A nanobody against the glycine–tRNA ligase beta subunit

One leucine of the target stood out for offering the binder its backbone as well as its side chain. It sat in a loop beside a largely helical surface of the glycine–tRNA ligase beta subunit from Pseudomonadota, and the starting nanobody laid its CDR2 along that loop. Every structure here was computed rather than measured, and the effect of each swap was inferred from how a predictive model rated the interface.

The target sequence, possibly a single domain of the protein, was: MSYFRTLEEAAALAAANKRVSNILAKADDPVHASLQAALLKDPAEITLATHLVVLLEKLQPMFETGRYQDALVELAALREPVDAFFDSVMVMAEDNQVRVNRLTLLSQLRELFLQVADISLLQ

The starting nanobody was: EVQLVESGGGLVQPGGSLRLSCAASGFTLNFLGLAWFRQAPGKEREGVSGIYTSISLTYYADSVKGRFTISSDNAKNTVYLQMNSLRPEDTAVYYCAREKSYSGINPLGDDMYYWGKGTLVTVSS

The predicted pose of the binder on its target:
């Protein structure tokens, strides 16, 4: 059922957003304005960044035409890349540049979650 | 129709700075994967820097890291290349280019489809 699926997917995204937000709140390092591709060292980082780029291209017309439930369904594609990222990537890397880049990736992910969460609350 | 128009080229002394602009038009999607390439006389065209503006994902060739900065202004549909600490070997025609479709986190791949006409940068005393 379409409504039930969108509620389930919203809950999954909210849980992922809470995890990301907790990591960012505990970090002392600033995030950068840009995400540096050369510093994406782990395949799970590359996969997550790839999904964000491709997904945002899909989502933009949905946001512009008010297709918010469709956008929420498409965001479910991030569940596996996010889980794989947290399973294999140490966010607090010893290399400062790599660590800041990982935090920057998570901040991009959080911004997307907040944008979609705000839209779904206005339903 | 996708159109890319470069500007900002000119003559500059070694150690100087220059800012290139790439004005984009004709996009029906808000995906703005753009890259800068350059070609010096008698040499093959080479990738310089690229950006996916949706998440500000940037890439730089090793030869320009730390000296060049790519950025965008989405309100103007324009991508910039700030070039600092310029060297004579940076002399080239600089082209703005766009992929037809996403090909990976490094946008400097072989599948650039849309090209501008170029803008000349000369670094000389």

Residues are numbered sequentially along each chain, without an antibody numbering scheme. Each variant was made from the best design so far, the parent, and compared with it. All swaps were in the binder.

We began in CDR1 with N30R, where Asn30 only grazed the target's Gln60. The variant was predicted to bind worse. Arg30 reached the target's Gln115 with a hydrogen bond, but over in CDR3, Ile105 came off the target's Leu40. The new polar contact apparently did not make up for the disturbance.

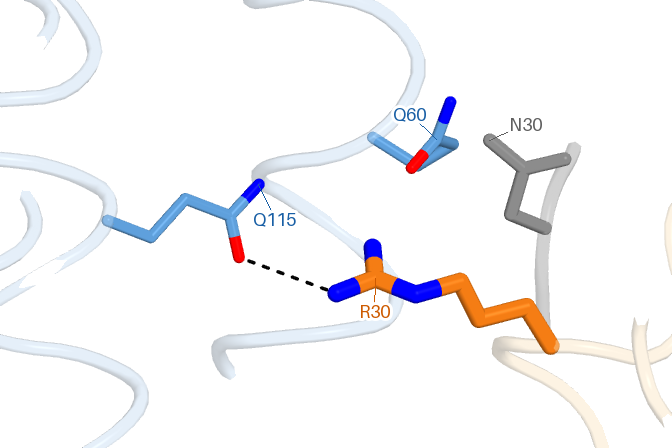
N30R near the target's Gln60 and Gln115, with the old binder laid onto the new pose, the old side chain gray, the new one orange and target residues blue. Dashes in these pictures mark polar contacts in a single prediction; the text follows the consensus of the predictions, so the two can differ.

S54P replaced a CDR2 serine that rested against the target's Leu56. Computed binding fell sharply, and the model could no longer place the binder with confidence. Proline restricts the backbone and removes its amide hydrogen, which this loop may not have tolerated.

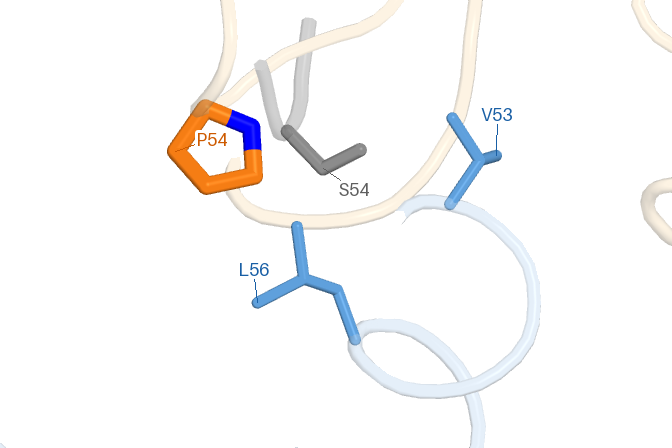
S54P beside the target's Val53 and Leu56.

Further along CDR2 came T58V. Thr58 paired its backbone with the target's Leu35, our opening leucine, and with Ala37, and also hydrogen-bonded to the Leu35 backbone through its side chain. The calculation favored the swap, and it was carried forward. Val58 kept the backbone pairing and packed against the target's Ser34 and Gln36. Valine has threonine's branched shape, well suited to an extended strand, and its packing was probably worth more than the hydroxyl.

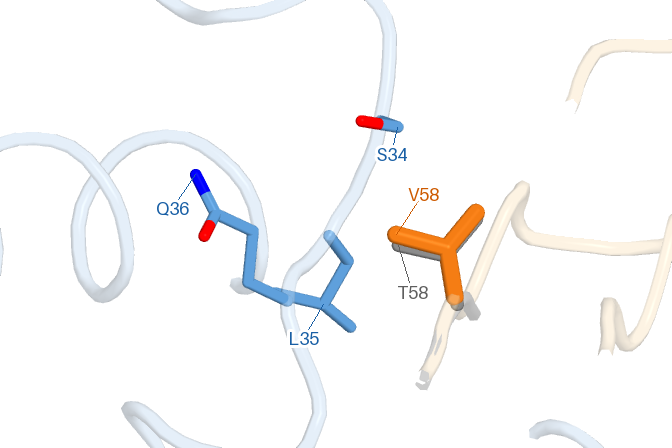
T58V with the target's Ser34, Leu35 and Gln36.

In CDR3, Y102Q replaced a tyrosine that hydrogen-bonded to the target's Thr50 and lay across Thr50, Val53 and Val54. This variant scored far below the parent. Gln102 touched Val53 and Glu57 instead, while the binder's Ile105 picked up Thr50 and its Ile55 lost Leu52. A slim, polar side chain was probably a poor substitute for a ring on this valine-rich patch.

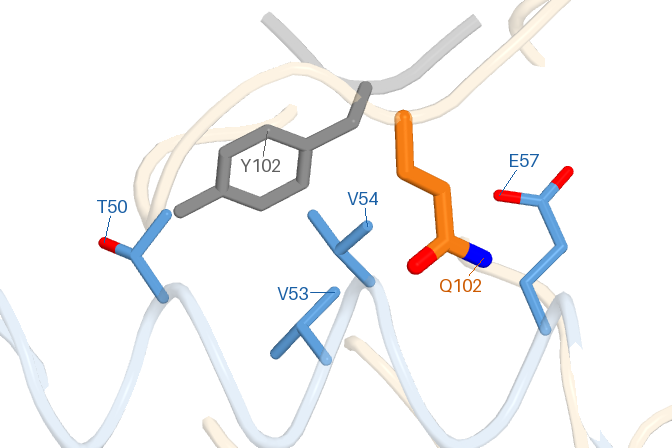
Y102Q with the target's Thr50, Val53, Val54 and Glu57.

Next door, S101R changed a serine with no steady contact with the target. Computed binding stayed about level, and the parent was kept. The arginine found no lasting partner either.

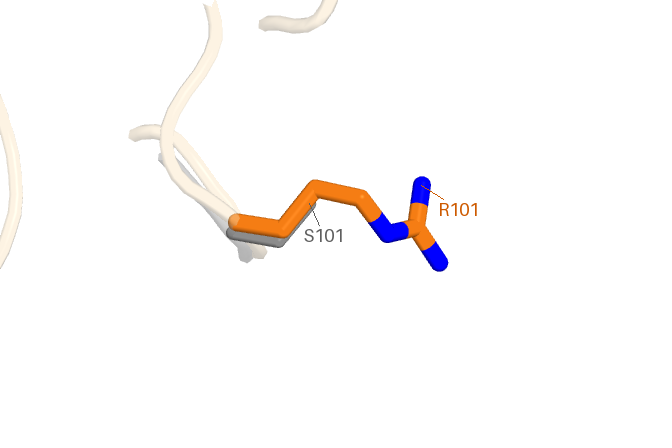
S101R, with no target residue near enough to draw.

S54G returned to the serine resting on the target's Leu56. The predicted effect was positive, and this became the parent. Gly54 only brushed Leu56 and Gln108, but the interface shifted around it. The binder's Phe31 left Glu57 for Leu59 and Phe63, and its Thr28 gained a backbone hydrogen bond to Gln60. Meanwhile Ile55 let go of Val53, and Tyr102 lost its bond to Thr50. Less bulk, or a freer backbone, may have let CDR1 settle onto a more hydrophobic patch.

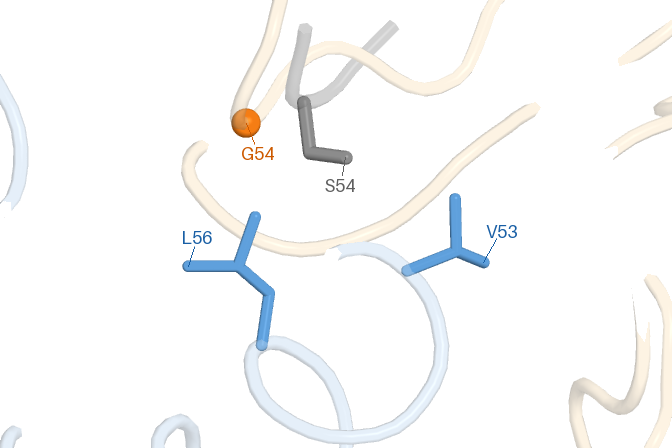
S54G beside the target's Val53 and Leu56.

S101R was then tried on this parent, where Ser101 just reached the target's Glu57. The variant was predicted to bind better and was carried forward. Arg101 also barely met Glu57, but the binder's Phe31 added packing on Gln115, and its Tyr52 on Leu56. A positive charge near a glutamate might have helped, although no salt bridge appeared. The same swap had been neutral earlier, so its value seemed to depend on the pose.

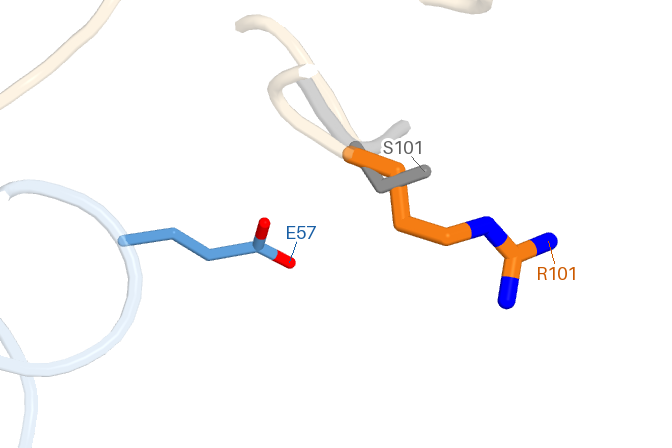
S101R near the target's Glu57.

N30R was also revisited, with Asn30 now lightly touching the target's Gln60 and Phe63. It scored about the same as the parent and was not kept. Arg30 packed on Phe63 and hydrogen-bonded to Gln115, while the binder's Tyr52 and Tyr102 lost Leu56 and its Ile105 lost Ala37. Gains and losses plausibly cancelled.

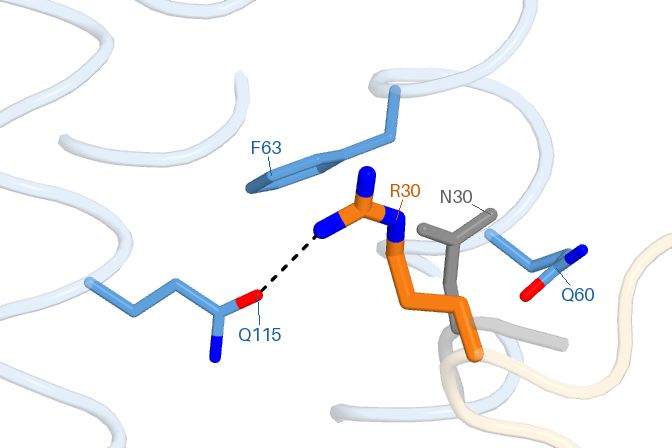
N30R with the target's Gln60, Phe63 and Gln115.

L32Y enlarged a CDR1 leucine that packed against the target's Gln60. The calculation strongly disfavored it. Tyr32 kept that packing and added a hydrogen bond to Gln60, and the binder's Tyr102 regained Thr50. However, the backbone hydrogen bonds from Thr28 and Phe31 to Gln60 disappeared, and Phe31 lost Leu112. The larger ring probably pushed CDR1 out of its seat.

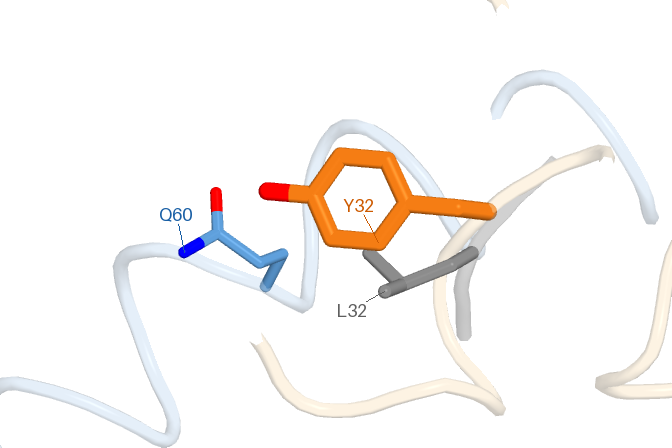
L32Y against the target's Gln60.

With G54L, a leucine replaced the glycine that skimmed the target's Gln108. The variant was predicted to bind much worse. Leu54 packed on Leu56 and Leu112, but the binder's Phe31 lost Leu112 and Gln115, and its Tyr52 lost Leu56. Leucine seemed to take space its neighbors used better. Together with serine and proline, it suggested that this position needed to be small and flexible.

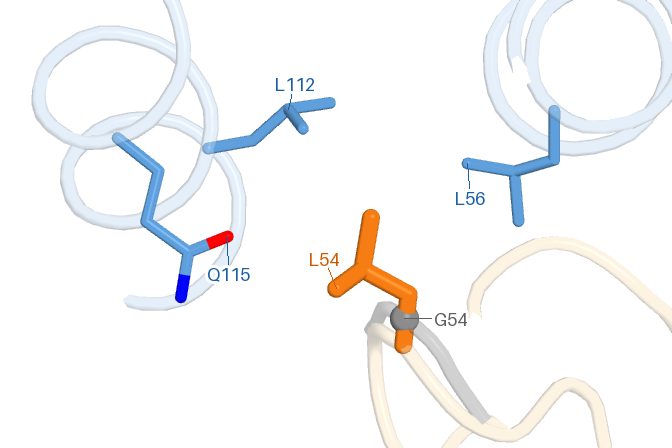
G54L with the target's Leu56, Leu112 and Gln115.

D110L changed a CDR3 aspartate that had no regular partner on the target. Computed binding went down steeply. Leu110 had none either, yet the binder's Tyr102 lost its backbone hydrogen bond to Glu57, and its Ile105 lost Ala37. The aspartate may have supported the shape of CDR3, though the contacts alone could not establish that.

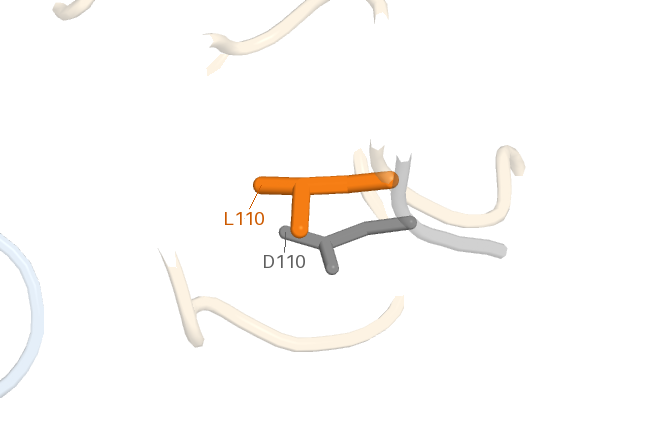
D110L, with no target residue within drawing range.

G33A added a methyl group to a CDR1 glycine that made no steady target contact. The predicted effect was neutral, and the parent stayed. Ala33 remained off the target, while the binder's Arg98 formed a salt bridge with Glu64, Phe31 packed on Gln60 and Ile105 traded Ala37 for Thr50. Backbone hydrogen bonds from Thr28 to Gln60 and Tyr102 to Glu57 were lost, apparently an even exchange.

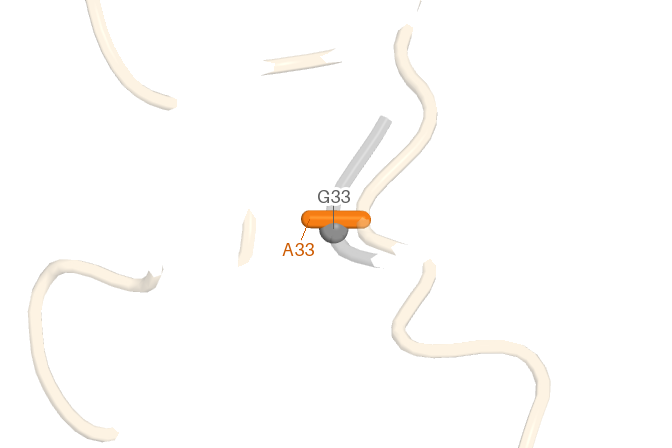
G33A, with no target residue close enough to show.

In S103T, the original CDR3 serine was in slight contact with the target's Thr50. The variant scored level with the parent and was set aside. Thr103 touched Thr50 just as lightly, and the binder's Tyr52 slipped off Leu56. The extra methyl seemed to find little to do at this edge.

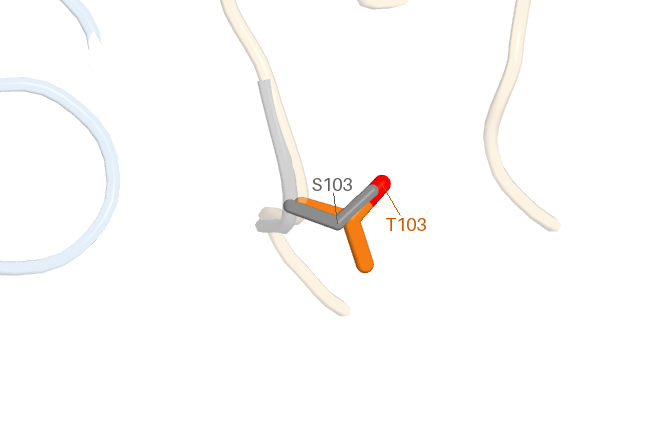
S103T, with no target residue near enough to draw.

N30S shortened the asparagine that brushed the target's Gln60 and Phe63. Computed binding went down. Ser30 lost steady contact, and CDR1 rearranged: Thr28 bonded to Glu64, Leu32 packed on Glu57 and Phe31 on Gln60, but Phe31 left Leu112 and the backbone bonds to Gln60 broke. Asparagine may have helped position the loop, and neither serine nor arginine improved on it.

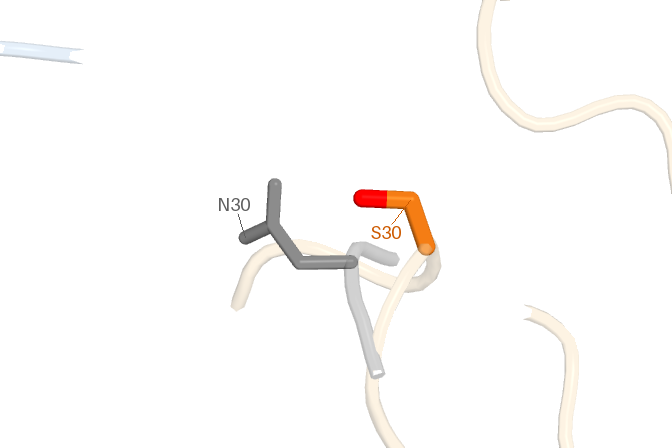
N30S, with the old binder laid onto the new pose and no target residue close enough to draw.

F31Y added a hydroxyl to the ring nestled among the target's Leu56, Leu59, Phe63, Leu112 and Gln115; Phe31 also made a backbone hydrogen bond to Gln60. The swap was disfavored by the calculation. Tyr31 lay on Leu56, Glu57 and Gln60 instead, and the binder's Thr28 and Leu32 lost Gln60. With Ile55 back on Val53 and Tyr102 on Thr50, the interface resembled the starting one. The mostly nonpolar pocket probably had no place for a hydroxyl.

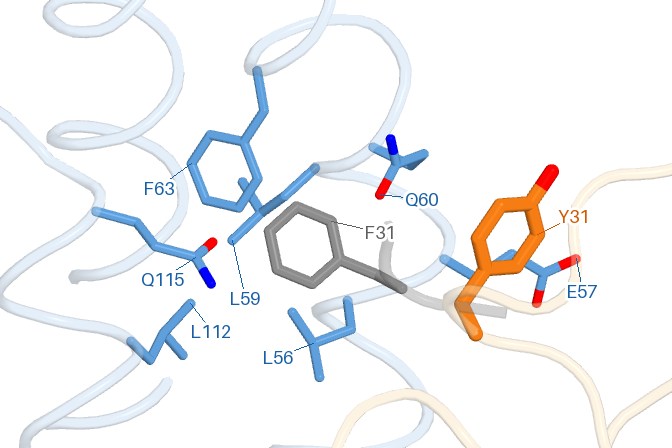
F31Y with the target's Leu56, Glu57, Leu59, Gln60, Phe63, Leu112 and Gln115.

G104Y put a ring on a CDR3 glycine that hovered by the target's Thr50 and Val53. The predicted effect was strongly negative. Tyr104 merely grazed Val53, and the contacts did not explain so large a drop. The loop may have needed glycine's small size or backbone freedom.

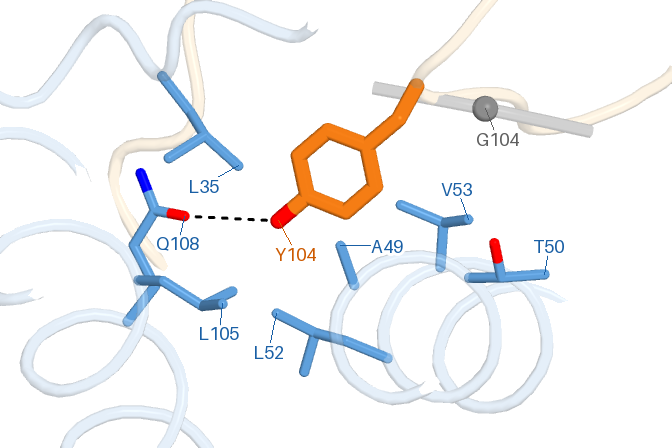
G104Y, with the old binder laid onto the new pose, among target residues including Ala49, Thr50, Leu52 and Val53.

I105R replaced the isoleucine packed against the target's Ala37, Leu40 and Ala49. It scored below the parent. Arg105 held no steady contact, and although the binder's Gly104 gained a backbone bond to Thr50 and CDR1 added packing on Glu57 and Gln60, Phe31 lost Gln115 and both Tyr52 and Ile55 lost Leu56. This greasy patch likely offered a charged group nothing.

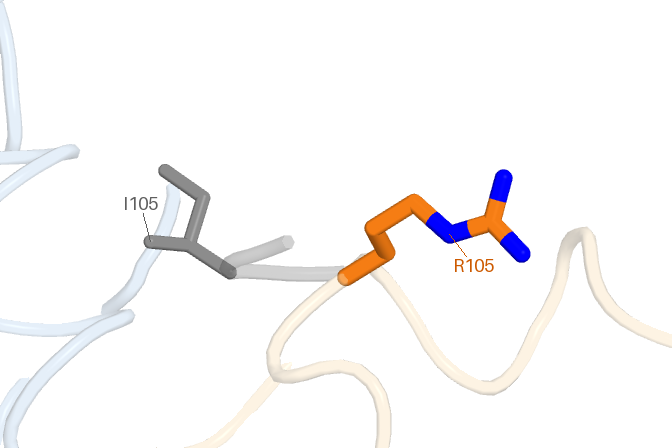
I105R, with the old binder laid onto the new pose and no target residue within drawing range.

Y52I exchanged a CDR2 tyrosine that spanned the target's Val53 and Leu56. The variant was predicted to bind worse. Ile52 kept only Val53, so being hydrophobic was seemingly not enough without the ring's reach.

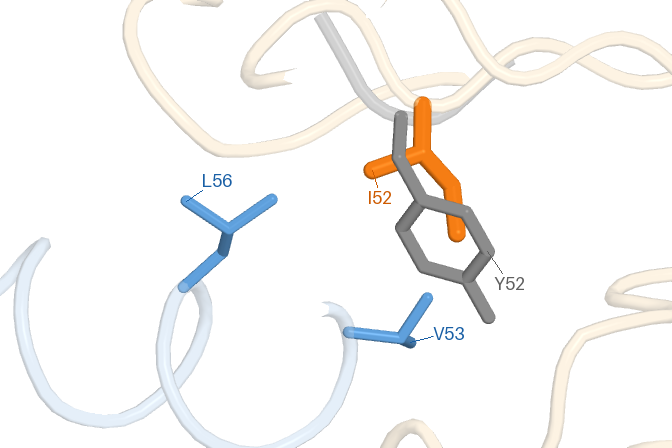
Y52I with the target's Val53 and Leu56.

The best design overall carried T58V, S54G and S101R. It was predicted to bind far better than the start, with a confidently modelled interface.

Its sequence was: EVQLVESGGGLVQPGGSLRLSCAASGFTLNFLGLAWFRQAPGKEREGVSGIYTGISLVYYADSVKGRFTISSDNAKNTVYLQMNSLRPEDTAVYYCAREKRYSGINPLGDDMYYWGKGTLVTVSS

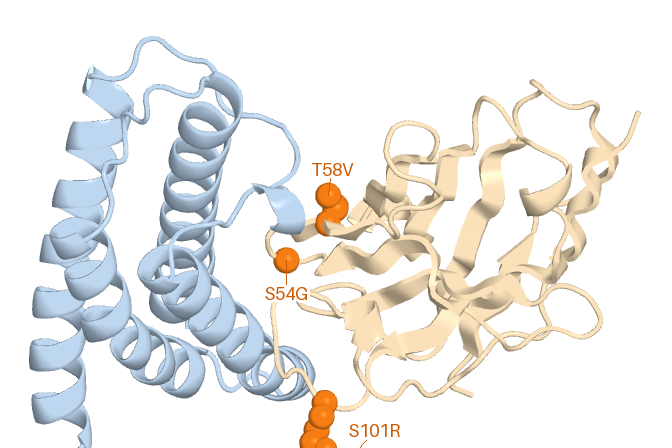
The final complex, with the target pale blue, the binder pale orange and the side chains that differ from the start as orange spheres.

So what did this target want? The predictions favored a binder whose CDR2 paired backbone to backbone with the target's Leu35 and Ala37, with a branched, nonpolar valine at binder position 58. They favored phenylalanine at 31 in the pocket formed by the target's Leu56, Leu59, Phe63 and Leu112, with Asn30 and Leu32 alongside and the CDR1 backbone bonded to Gln60. Tyrosines at binder positions 52 and 102 covered the target's Val53 and Leu56, and isoleucine at 105 suited the patch around Leu40. Glycine was preferred at 54, and arginine at 101 helped only once that glycine was present.

The calculation disfavored added bulk at binder positions 32, 54 and 104, proline at 54, a hydroxyl on the ring at 31, charge at 105, and the loss of either tyrosine ring. It also argued against replacing Asp110 with leucine, even though that residue made no steady target contact. Above all, the predictions gave little reason to chase a new hydrogen bond or hydrophobic contact that unseated the neighboring residues.